The target is an Actinomycetes toxin of the RelE/ParE family, part of a type II toxin-antitoxin system. Its binding site is a largely helical surface, and the binder is a nanobody of 120 residues.

Target sequence: MHDVVYFRRPDSGVMPGRDYLKTLPTKVRATMVACLMAVAEAPPKRFAGGGYWEAMHGEMTGWFEVRVDGKDRMHHRLFCRLDYEAKGHDKPLLVVIAGMSKPFRTRFATSDYASVRELGEEYYAQNPRSIG

Starting nanobody: QVQLVESGGGLVQAGGSLRLSCAASGSDFIIVVAGWYRQAPGKQREVVATSPYGGITDYADSVKGRFTISRDNDKNTVDLQMNNLKPEDTADYYCRAHVLTPDLDLDDYWGQGTQVTVSS

Modelled complex:
Amino acid sequence: MHDVVYFRRPDSGVMPGRDYLKTLPTKVRATMVACLMAVAEAPPKRFAGGGYWEAMHGEMTGWFEVRVDGKDRMHHRLFCRLDYEAKGHDKPLLVVIAGMSKPFRTRFATSDYASVRELGEEYYAQNPRSIG
Amino acid sequence: QVQLVESGGGLVQAGGSLRLSCAASGSDFIIVVAGWYRQAPGKQREVVATSPYGGITDYADSVKGRFTISRDNDKNTVDLQMNNLKPEDTADYYCRAHVLTPDLDLDDYWGQGTQVTVSS
Repeated sequence: MHDVVYFRRPDSGVMPGRDYLKTLPTKVRATMVACLMAVAEAPPKRFAGGGYWEAMHGEMTGWFEVRVDGKDRMHHRLFCRLDYEAKGHDKPLLVVIAGMSKPFRTRFATSDYASVRELGEEYYAQNPRSIG
Repeated sequence: QVQLVESGGGLVQAGGSLRLSCAASGSDFIIVVAGWYRQAPGKQREVVATSPYGGITDYADSVKGRFTISRDNDKNTVDLQMNNLKPEDTADYYCRAHVLTPDLDLDDYWGQGTQVTVSS
């Protein structure tokens, strides 16, 4: 069983993943939260997050994403980490770091992924973690 | 606050059908996971069916192929169609909902239950 938490940037207090979720169409947001709930139950069922949860690869190795395709012809992605080393927490954390959307049949830029990884570095740079 | 009200319970002959309905009311919420649970006399409450928003429904083995959970996200209703009922389906049936507010608060609600009796 993991606890679901949102990364909170230490300097600004901004929570990029939480703020992103609040911008989504209501149905997409509900689907993403339902996925997070299902994944946070450890161990995951055979269809962890209803099939919306995937491990990432390449430069994003160690990252996970929630993938929801909206009727708005947009791909919606939520980028997460699983943190087993957070001080002050009895349970592992499912950490929502950031999210992004893109039109169907497009790809995120390399710089978009780099920005997500940089937010992840901010999260891991301190312990106790900065979460909201 | 959200309130869940079940309806549709009653007495039915074995082999018959019933449709349970759960109406969720309140302000500014969405049901992210809905479910039906049941509790027979002298037994622990057990999951019957779950319906995560946009996800795959899941059923207890004892009801697969006979029961169907469905939801209407515009009306905030969660129904359980129960076919080919057996005396062992006799129980109090409870609606459960995990509810998300615009502030991303996730709350857990239960209805008060509706009785289903299946006579042989």

Numbering is sequential along each chain and follows no antibody scheme. The target site combines nonpolar residues (L21, A30, V33, A34, M37), threonines (T26, T31) and basic residues (R18, K22, K27, R29), with Y6 on a strand and Y52 in a loop. All structures and binding effects here come from computation, not measurement. Each variant is compared with the reference, the best design so far, which is initially the starting nanobody.

## Variant 1: I30L and G54N

In CDR1, I30 rests on target T26 and A30; in CDR2, G54 makes a backbone hydrogen bond to target Y52. Predicted binding with I30L and G54N trails that of the reference. L30 keeps only the A30 contact, while N54 retains the backbone bond and adds packing and a hydrogen bond to target T31. Either mutation could be responsible.

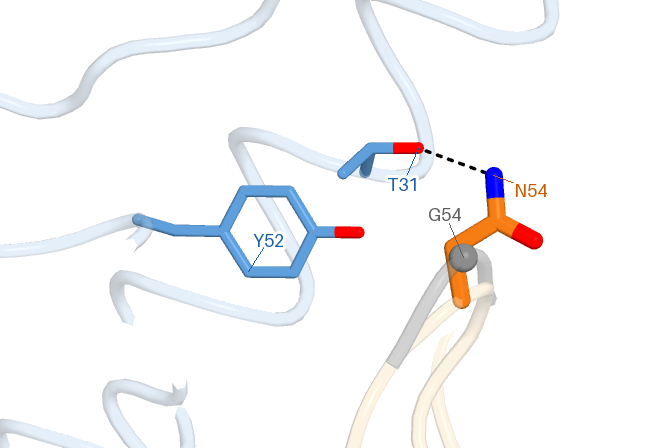
G54N beside target T31 and Y52, with the old side chain gray, the new one orange and target residues blue. Each close-up shows one of several predicted models, with close polar atoms joined by dashes; the text counts only contacts that most of the models share.

## Variant 2: L100Y

L100 in CDR3 lies against target R29 and V33. The predicted effect of L100Y is a large decrease in binding. The variant cannot be placed reliably on the target, perhaps because a rigid phenol ring does not fit where leucine does.

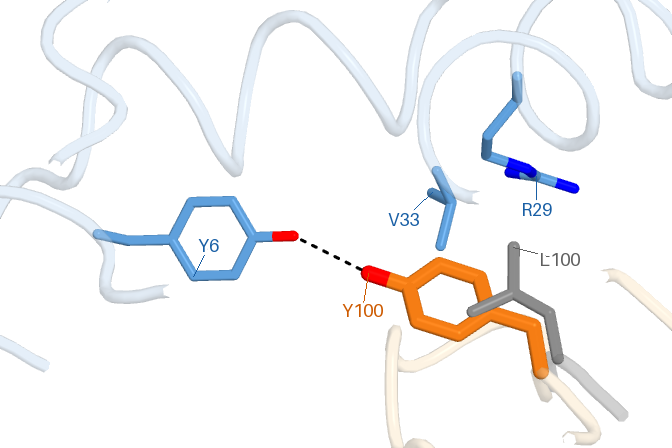
L100Y with target Y6, R29 and V33.

## Variant 3: I30V and H98Y

I30V shortens the side chain touching target T26 and A30, and H98Y replaces a CDR3 ring lying on target M37. Here the pair raises predicted binding, and the variant becomes the reference. Both new residues keep those partners, although binder V32 loses contact with target A30. Valine may fit more comfortably, or tyrosine may offer methionine a broader aromatic face; their contributions cannot be separated.

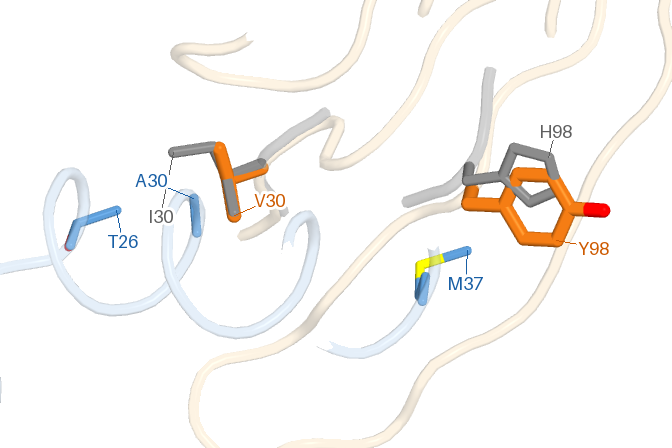
I30V and H98Y with target T26, A30 and M37.

## Variant 4: G54H and I56T

In this reference, binder G54 grazes target T31, and its CDR2 neighbour I56 has no persistent contact. Given G54H and I56T, binding is expected to be greatly diminished. H54 packs against T31 and hydrogen bonds to it, while T56 remains unengaged. As with asparagine, a new bond accompanies a poorer result, suggesting that a side chain at 54 may cost more than it gains.

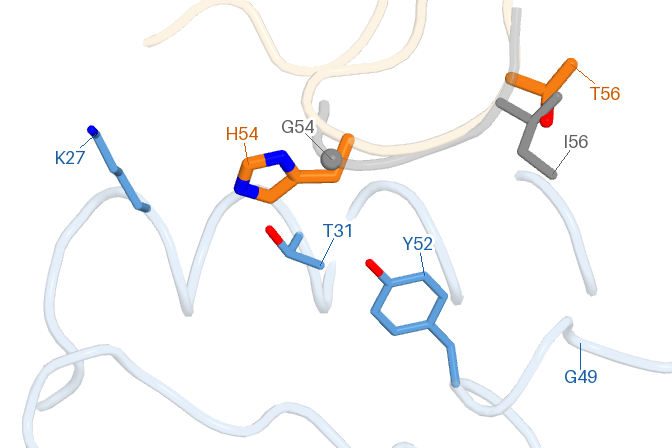
G54H and I56T with target K27, T31, G49 and Y52.

## Variant 5: L104R

L104 in CDR3 nestles among target R18, L21, K22 and R29. Swap in L104R and the modelled nanobody ends up a much weaker binder. R104 only brushes R29, and binder D103 loses its backbone hydrogen bond to R18 and salt bridge to K22. Binder D105 gains packing and a salt bridge with R18, and V32 regains target A30, but these do not compensate. Leucine probably suits the hydrocarbon stems of the basic residues, whose charged tips would repel arginine.

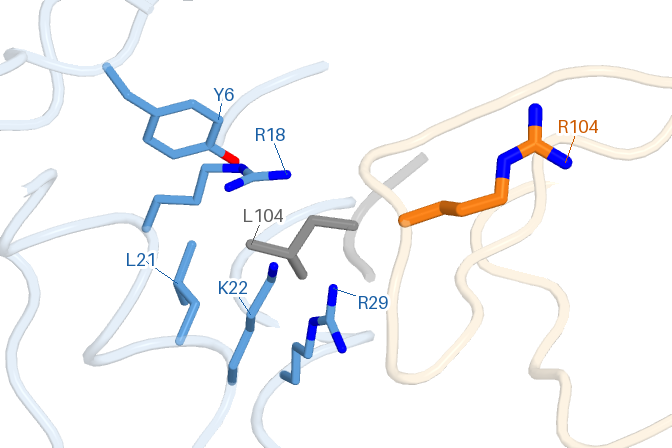
L104R with target Y6, R18, L21, K22 and R29.

## Variant 6: D103E

D103E lengthens the CDR3 acid that pairs with target K22 and makes a backbone hydrogen bond to R18. The resulting complex is predicted to be about as tight as the reference. E103 keeps the backbone bond but loses the salt bridge, and binder V32 trades target A34 for A30. The salt bridge apparently contributes little.

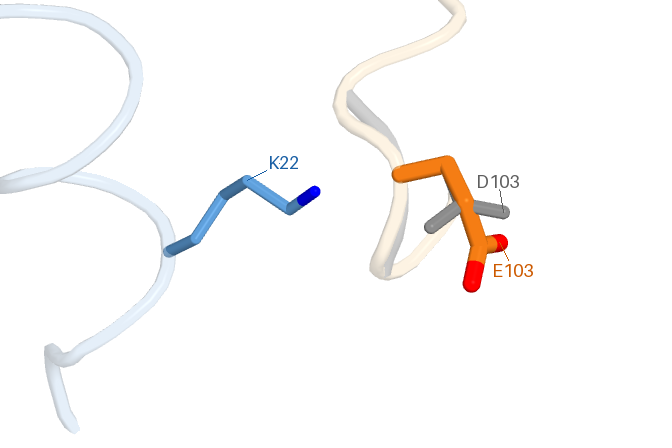
D103E with target K22.

## Variant 7: V30K

Binder V30 sits on target T26 and A30. Computed binding by the V30K variant falls far behind that of the reference. No dependable bound arrangement emerges. A long, charged side chain is probably a poor partner for these small residues.

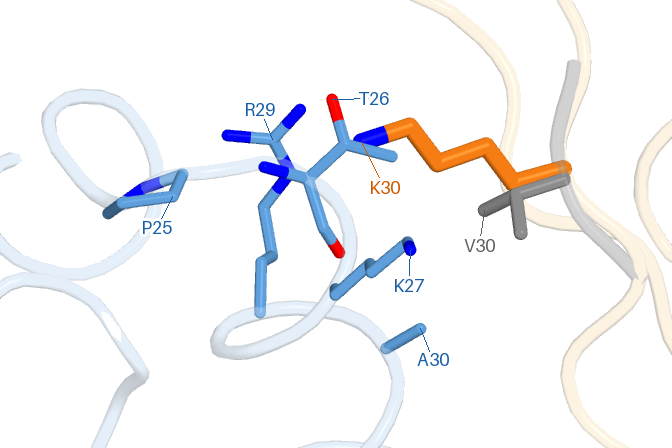
V30K, overlaid on the earlier design's pose, with target P25, T26, K27, R29 and A30.

## Variant 8: L104Q

L104Q puts a neutral amide in place of the leucine touching target R18, L21, K22 and R29. The computed change in binding is a steep decrease. Q104 hardly reaches R29, and binder D103 loses its salt bridge to K22, though binder L106 gains contact with target V33. Charge repulsion alone therefore seems insufficient to explain this position; nonpolar packing probably matters.

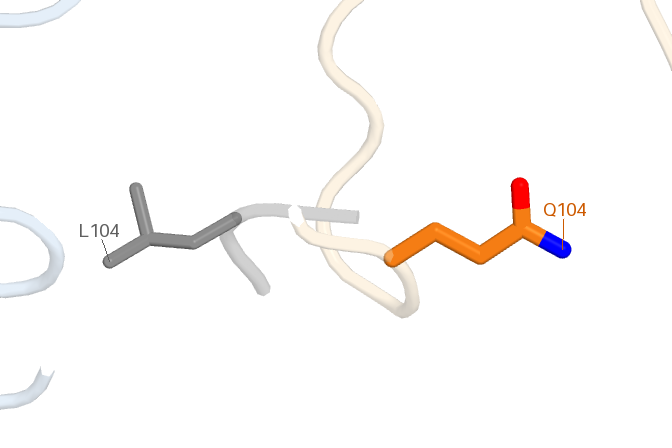
L104Q, with the old binder overlaid on the new pose.

## Variant 9: L104M

L104M exchanges the same leucine, amid target R18, L21, K22 and R29, for an unbranched thioether. Here the mutation raises modelled binding, and it joins I30V and H98Y in the reference. M104 keeps all these partners, even as binder D103 loses its salt bridge to K22. Unlike arginine and glutamine, methionine is nonpolar, and its flexibility may let it settle more closely than leucine.

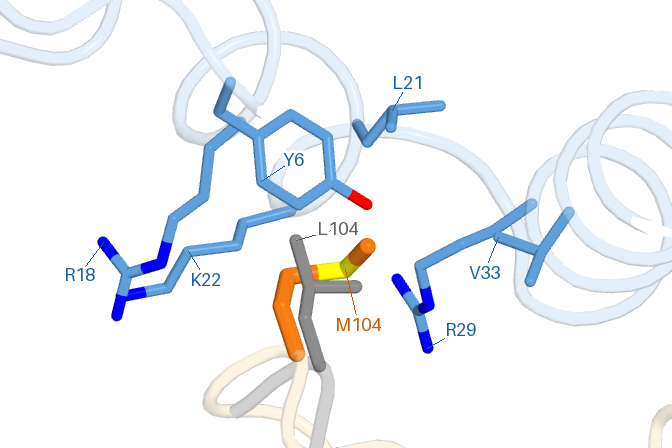
L104M with target Y6, R18, L21, K22, R29 and V33.

## Variant 10: A34G and T57P

Binder A34 in CDR1 and T57 in CDR2 make no lasting contact with the target. Given A34G and T57P, expected binding is essentially unaltered, and the reference stays. Neither new residue engages the target, which may explain why these changes in backbone freedom are tolerated.

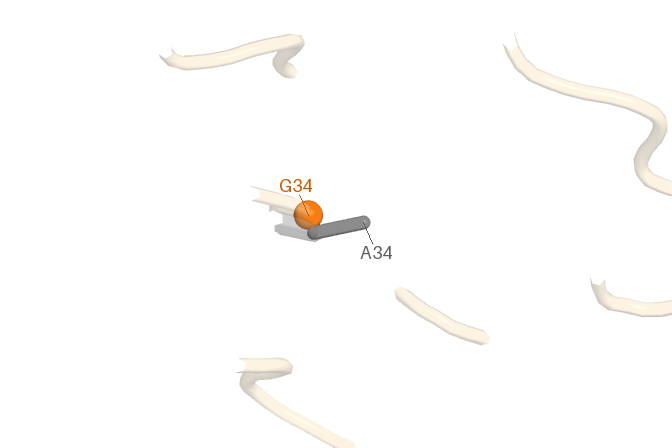
A34G in the binder, with no target residue near enough to draw.

## Variant 11: D58T and D107Y

Neither D58 in CDR2 nor D107 in CDR3 touches the target consistently. Swap in D58T and D107Y and the nanobody is predicted to bind much like the reference, which is retained. Both replacements also lack steady contacts. Removing these negative charges seems to matter little, despite the basic residues at the site.

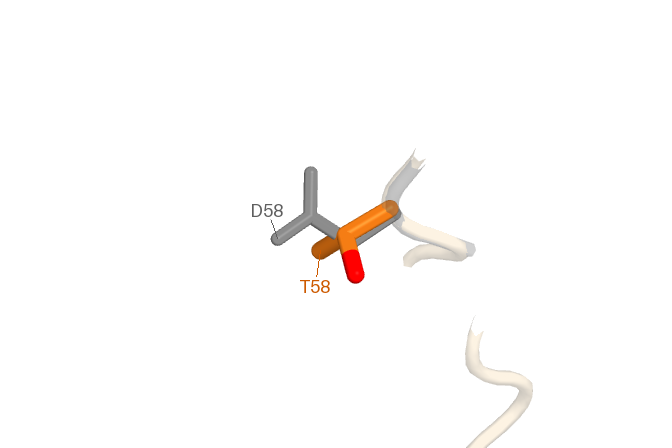
D58T in the binder, with no target residue near enough to draw.

## Variant 12: G54L

G54L adds a branched nonpolar side chain where the binder makes its backbone hydrogen bond to target Y52. The modelled complex is far looser than with the reference. L54 contacts target T31, A34, C35 and Y52, but the hydrogen bond is gone. Together with the asparagine and histidine variants, this suggests that glycine's small size or backbone freedom is worth more than added contact.

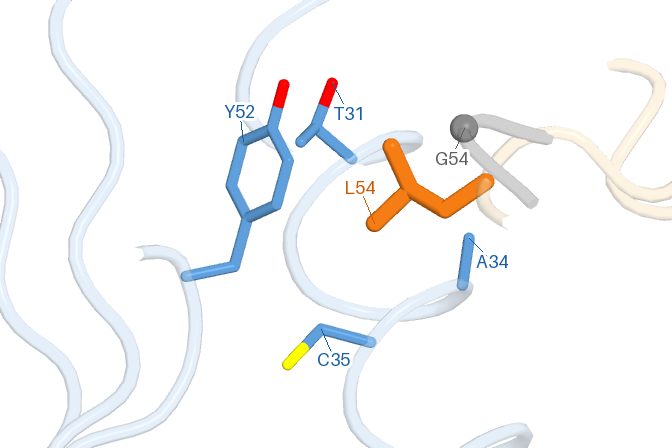
G54L with target T31, A34, C35 and Y52, the old binder overlaid on the new pose.

## Variant 13: A34G and D107Y

This variant combines A34G and D107Y, at binder positions without stable target partners. Its predicted binding resembles that of the reference, and neither mutation is kept. G34 and Y107 again stay unengaged, consistent with their earlier pairings.

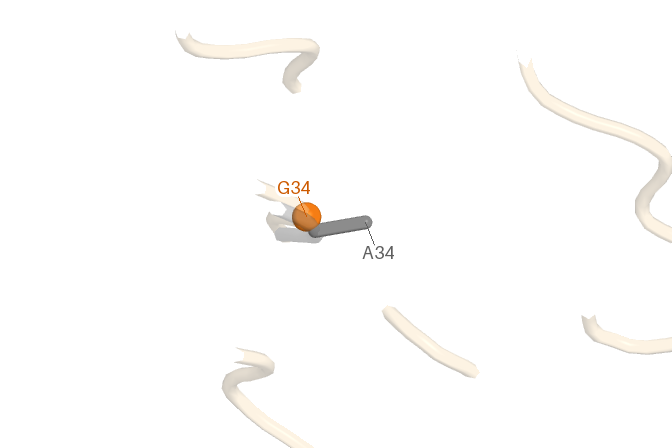
The binder's A34G mutation, with no target residue in drawing range.

## Variant 14: P52E and L106F

P52 in CDR2 lightly touches target A34, and L106 in CDR3 leans on target M37. For P52E with L106F, the predicted change is a sharp drop in binding. The complex has no reliable geometry. A charge near alanine, the loss of proline's rigidity or crowding at M37 could each contribute.

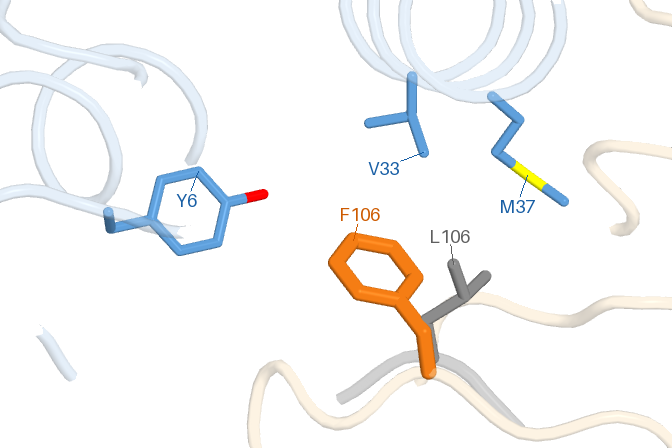
L106F, overlaid on the earlier design's pose, with target Y6, V33 and M37.

## Variant 15: V30F

V30F substitutes an aromatic ring for the valine on target T26 and A30. Here the mutation greatly lowers computed binding. F30 touches the same residues, so the contacts do not explain the loss. Excess bulk is a possibility that would also fit lysine.

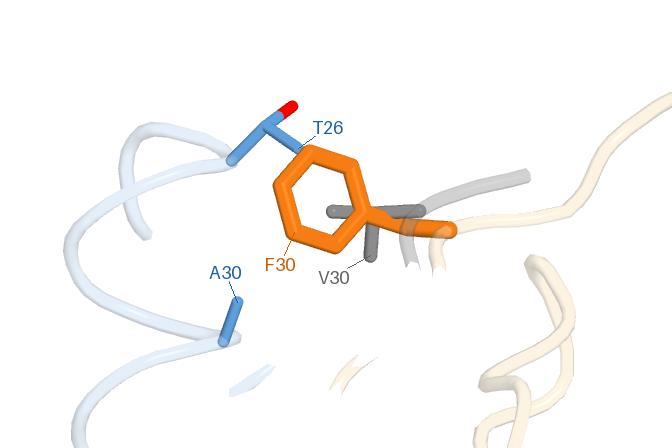
V30F with target T26 and A30.

## Variant 16: V30H and Y53R

Binder V30 meets target T26 and A30, while Y53 in CDR2 covers target K27, A30 and T31. Given V30H and Y53R, expected binding is severely diminished. No convincing placement is found. Histidine may be too large at 30, and arginine may be repelled by K27, but neither effect is isolated.

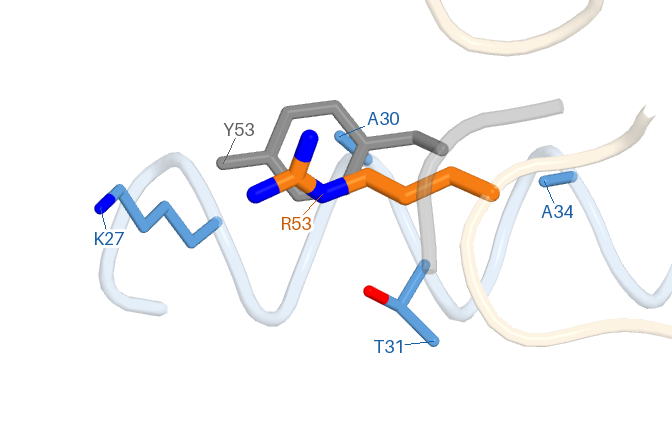
Y53R with target K27, A30, T31 and A34.

## Variant 17: Y53S and G54R

Y53S removes the ring over target K27, A30 and T31, and G54R replaces the glycine bonded to target Y52. With both swapped in, the nanobody is predicted to be a far weaker binder. Its position on the target is uncertain. Lost aromatic packing and added bulk at 54 are both plausible causes.

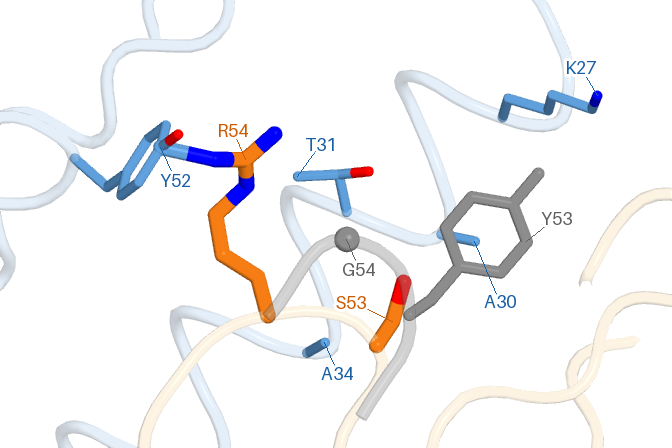
Y53S and G54R with target K27, A30, T31, A34 and Y52.

## The final design and what the target favors

The best design is variant 9, carrying I30V, H98Y and L104M. Its predicted binding is far better than that of the starting nanobody, and its interface is modelled with confidence.

Final nanobody: QVQLVESGGGLVQAGGSLRLSCAASGSDFVIVVAGWYRQAPGKQREVVATSPYGGITDYADSVKGRFTISRDNDKNTVDLQMNNLKPEDTADYYCRAYVLTPDMDLDDYWGQGTQVTVSS

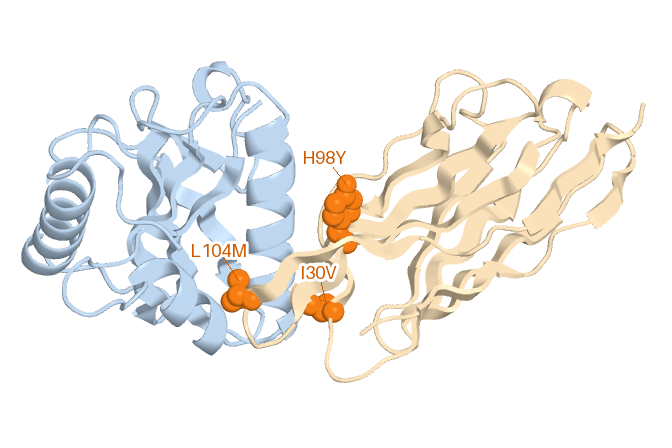
The final complex, with the target pale blue, the binder pale orange and side chains that differ from the start as orange spheres.

The predictions favor nonpolar packing by side chains of well-matched size. In CDR3, they prefer methionine at 104, then leucine, against target R18, L21, K22 and R29. Binder L100 covers target R29 and V33, while binder V33, Y98 and L106 gather on target M37. In CDR1, compact V30 rests on target T26 and A30, and V32 on target V33 and A34; the gain from V30 and Y98 is known only as a pair. In CDR2, the favored design keeps aromatic Y53 across the helix and G54 with its backbone bond to target Y52.

The predictions argue against arginine or glutamine at binder position 104, tyrosine at 100, large or charged residues at 30, and side chains at 54, even those that add contacts. Mutations at 52, 53 and 106 fare poorly but appear only in pairs. Either acid serves at 103, and the mutations tried at 34, 57, 58 and 107, which lack steady target contacts, leave predicted binding about the same.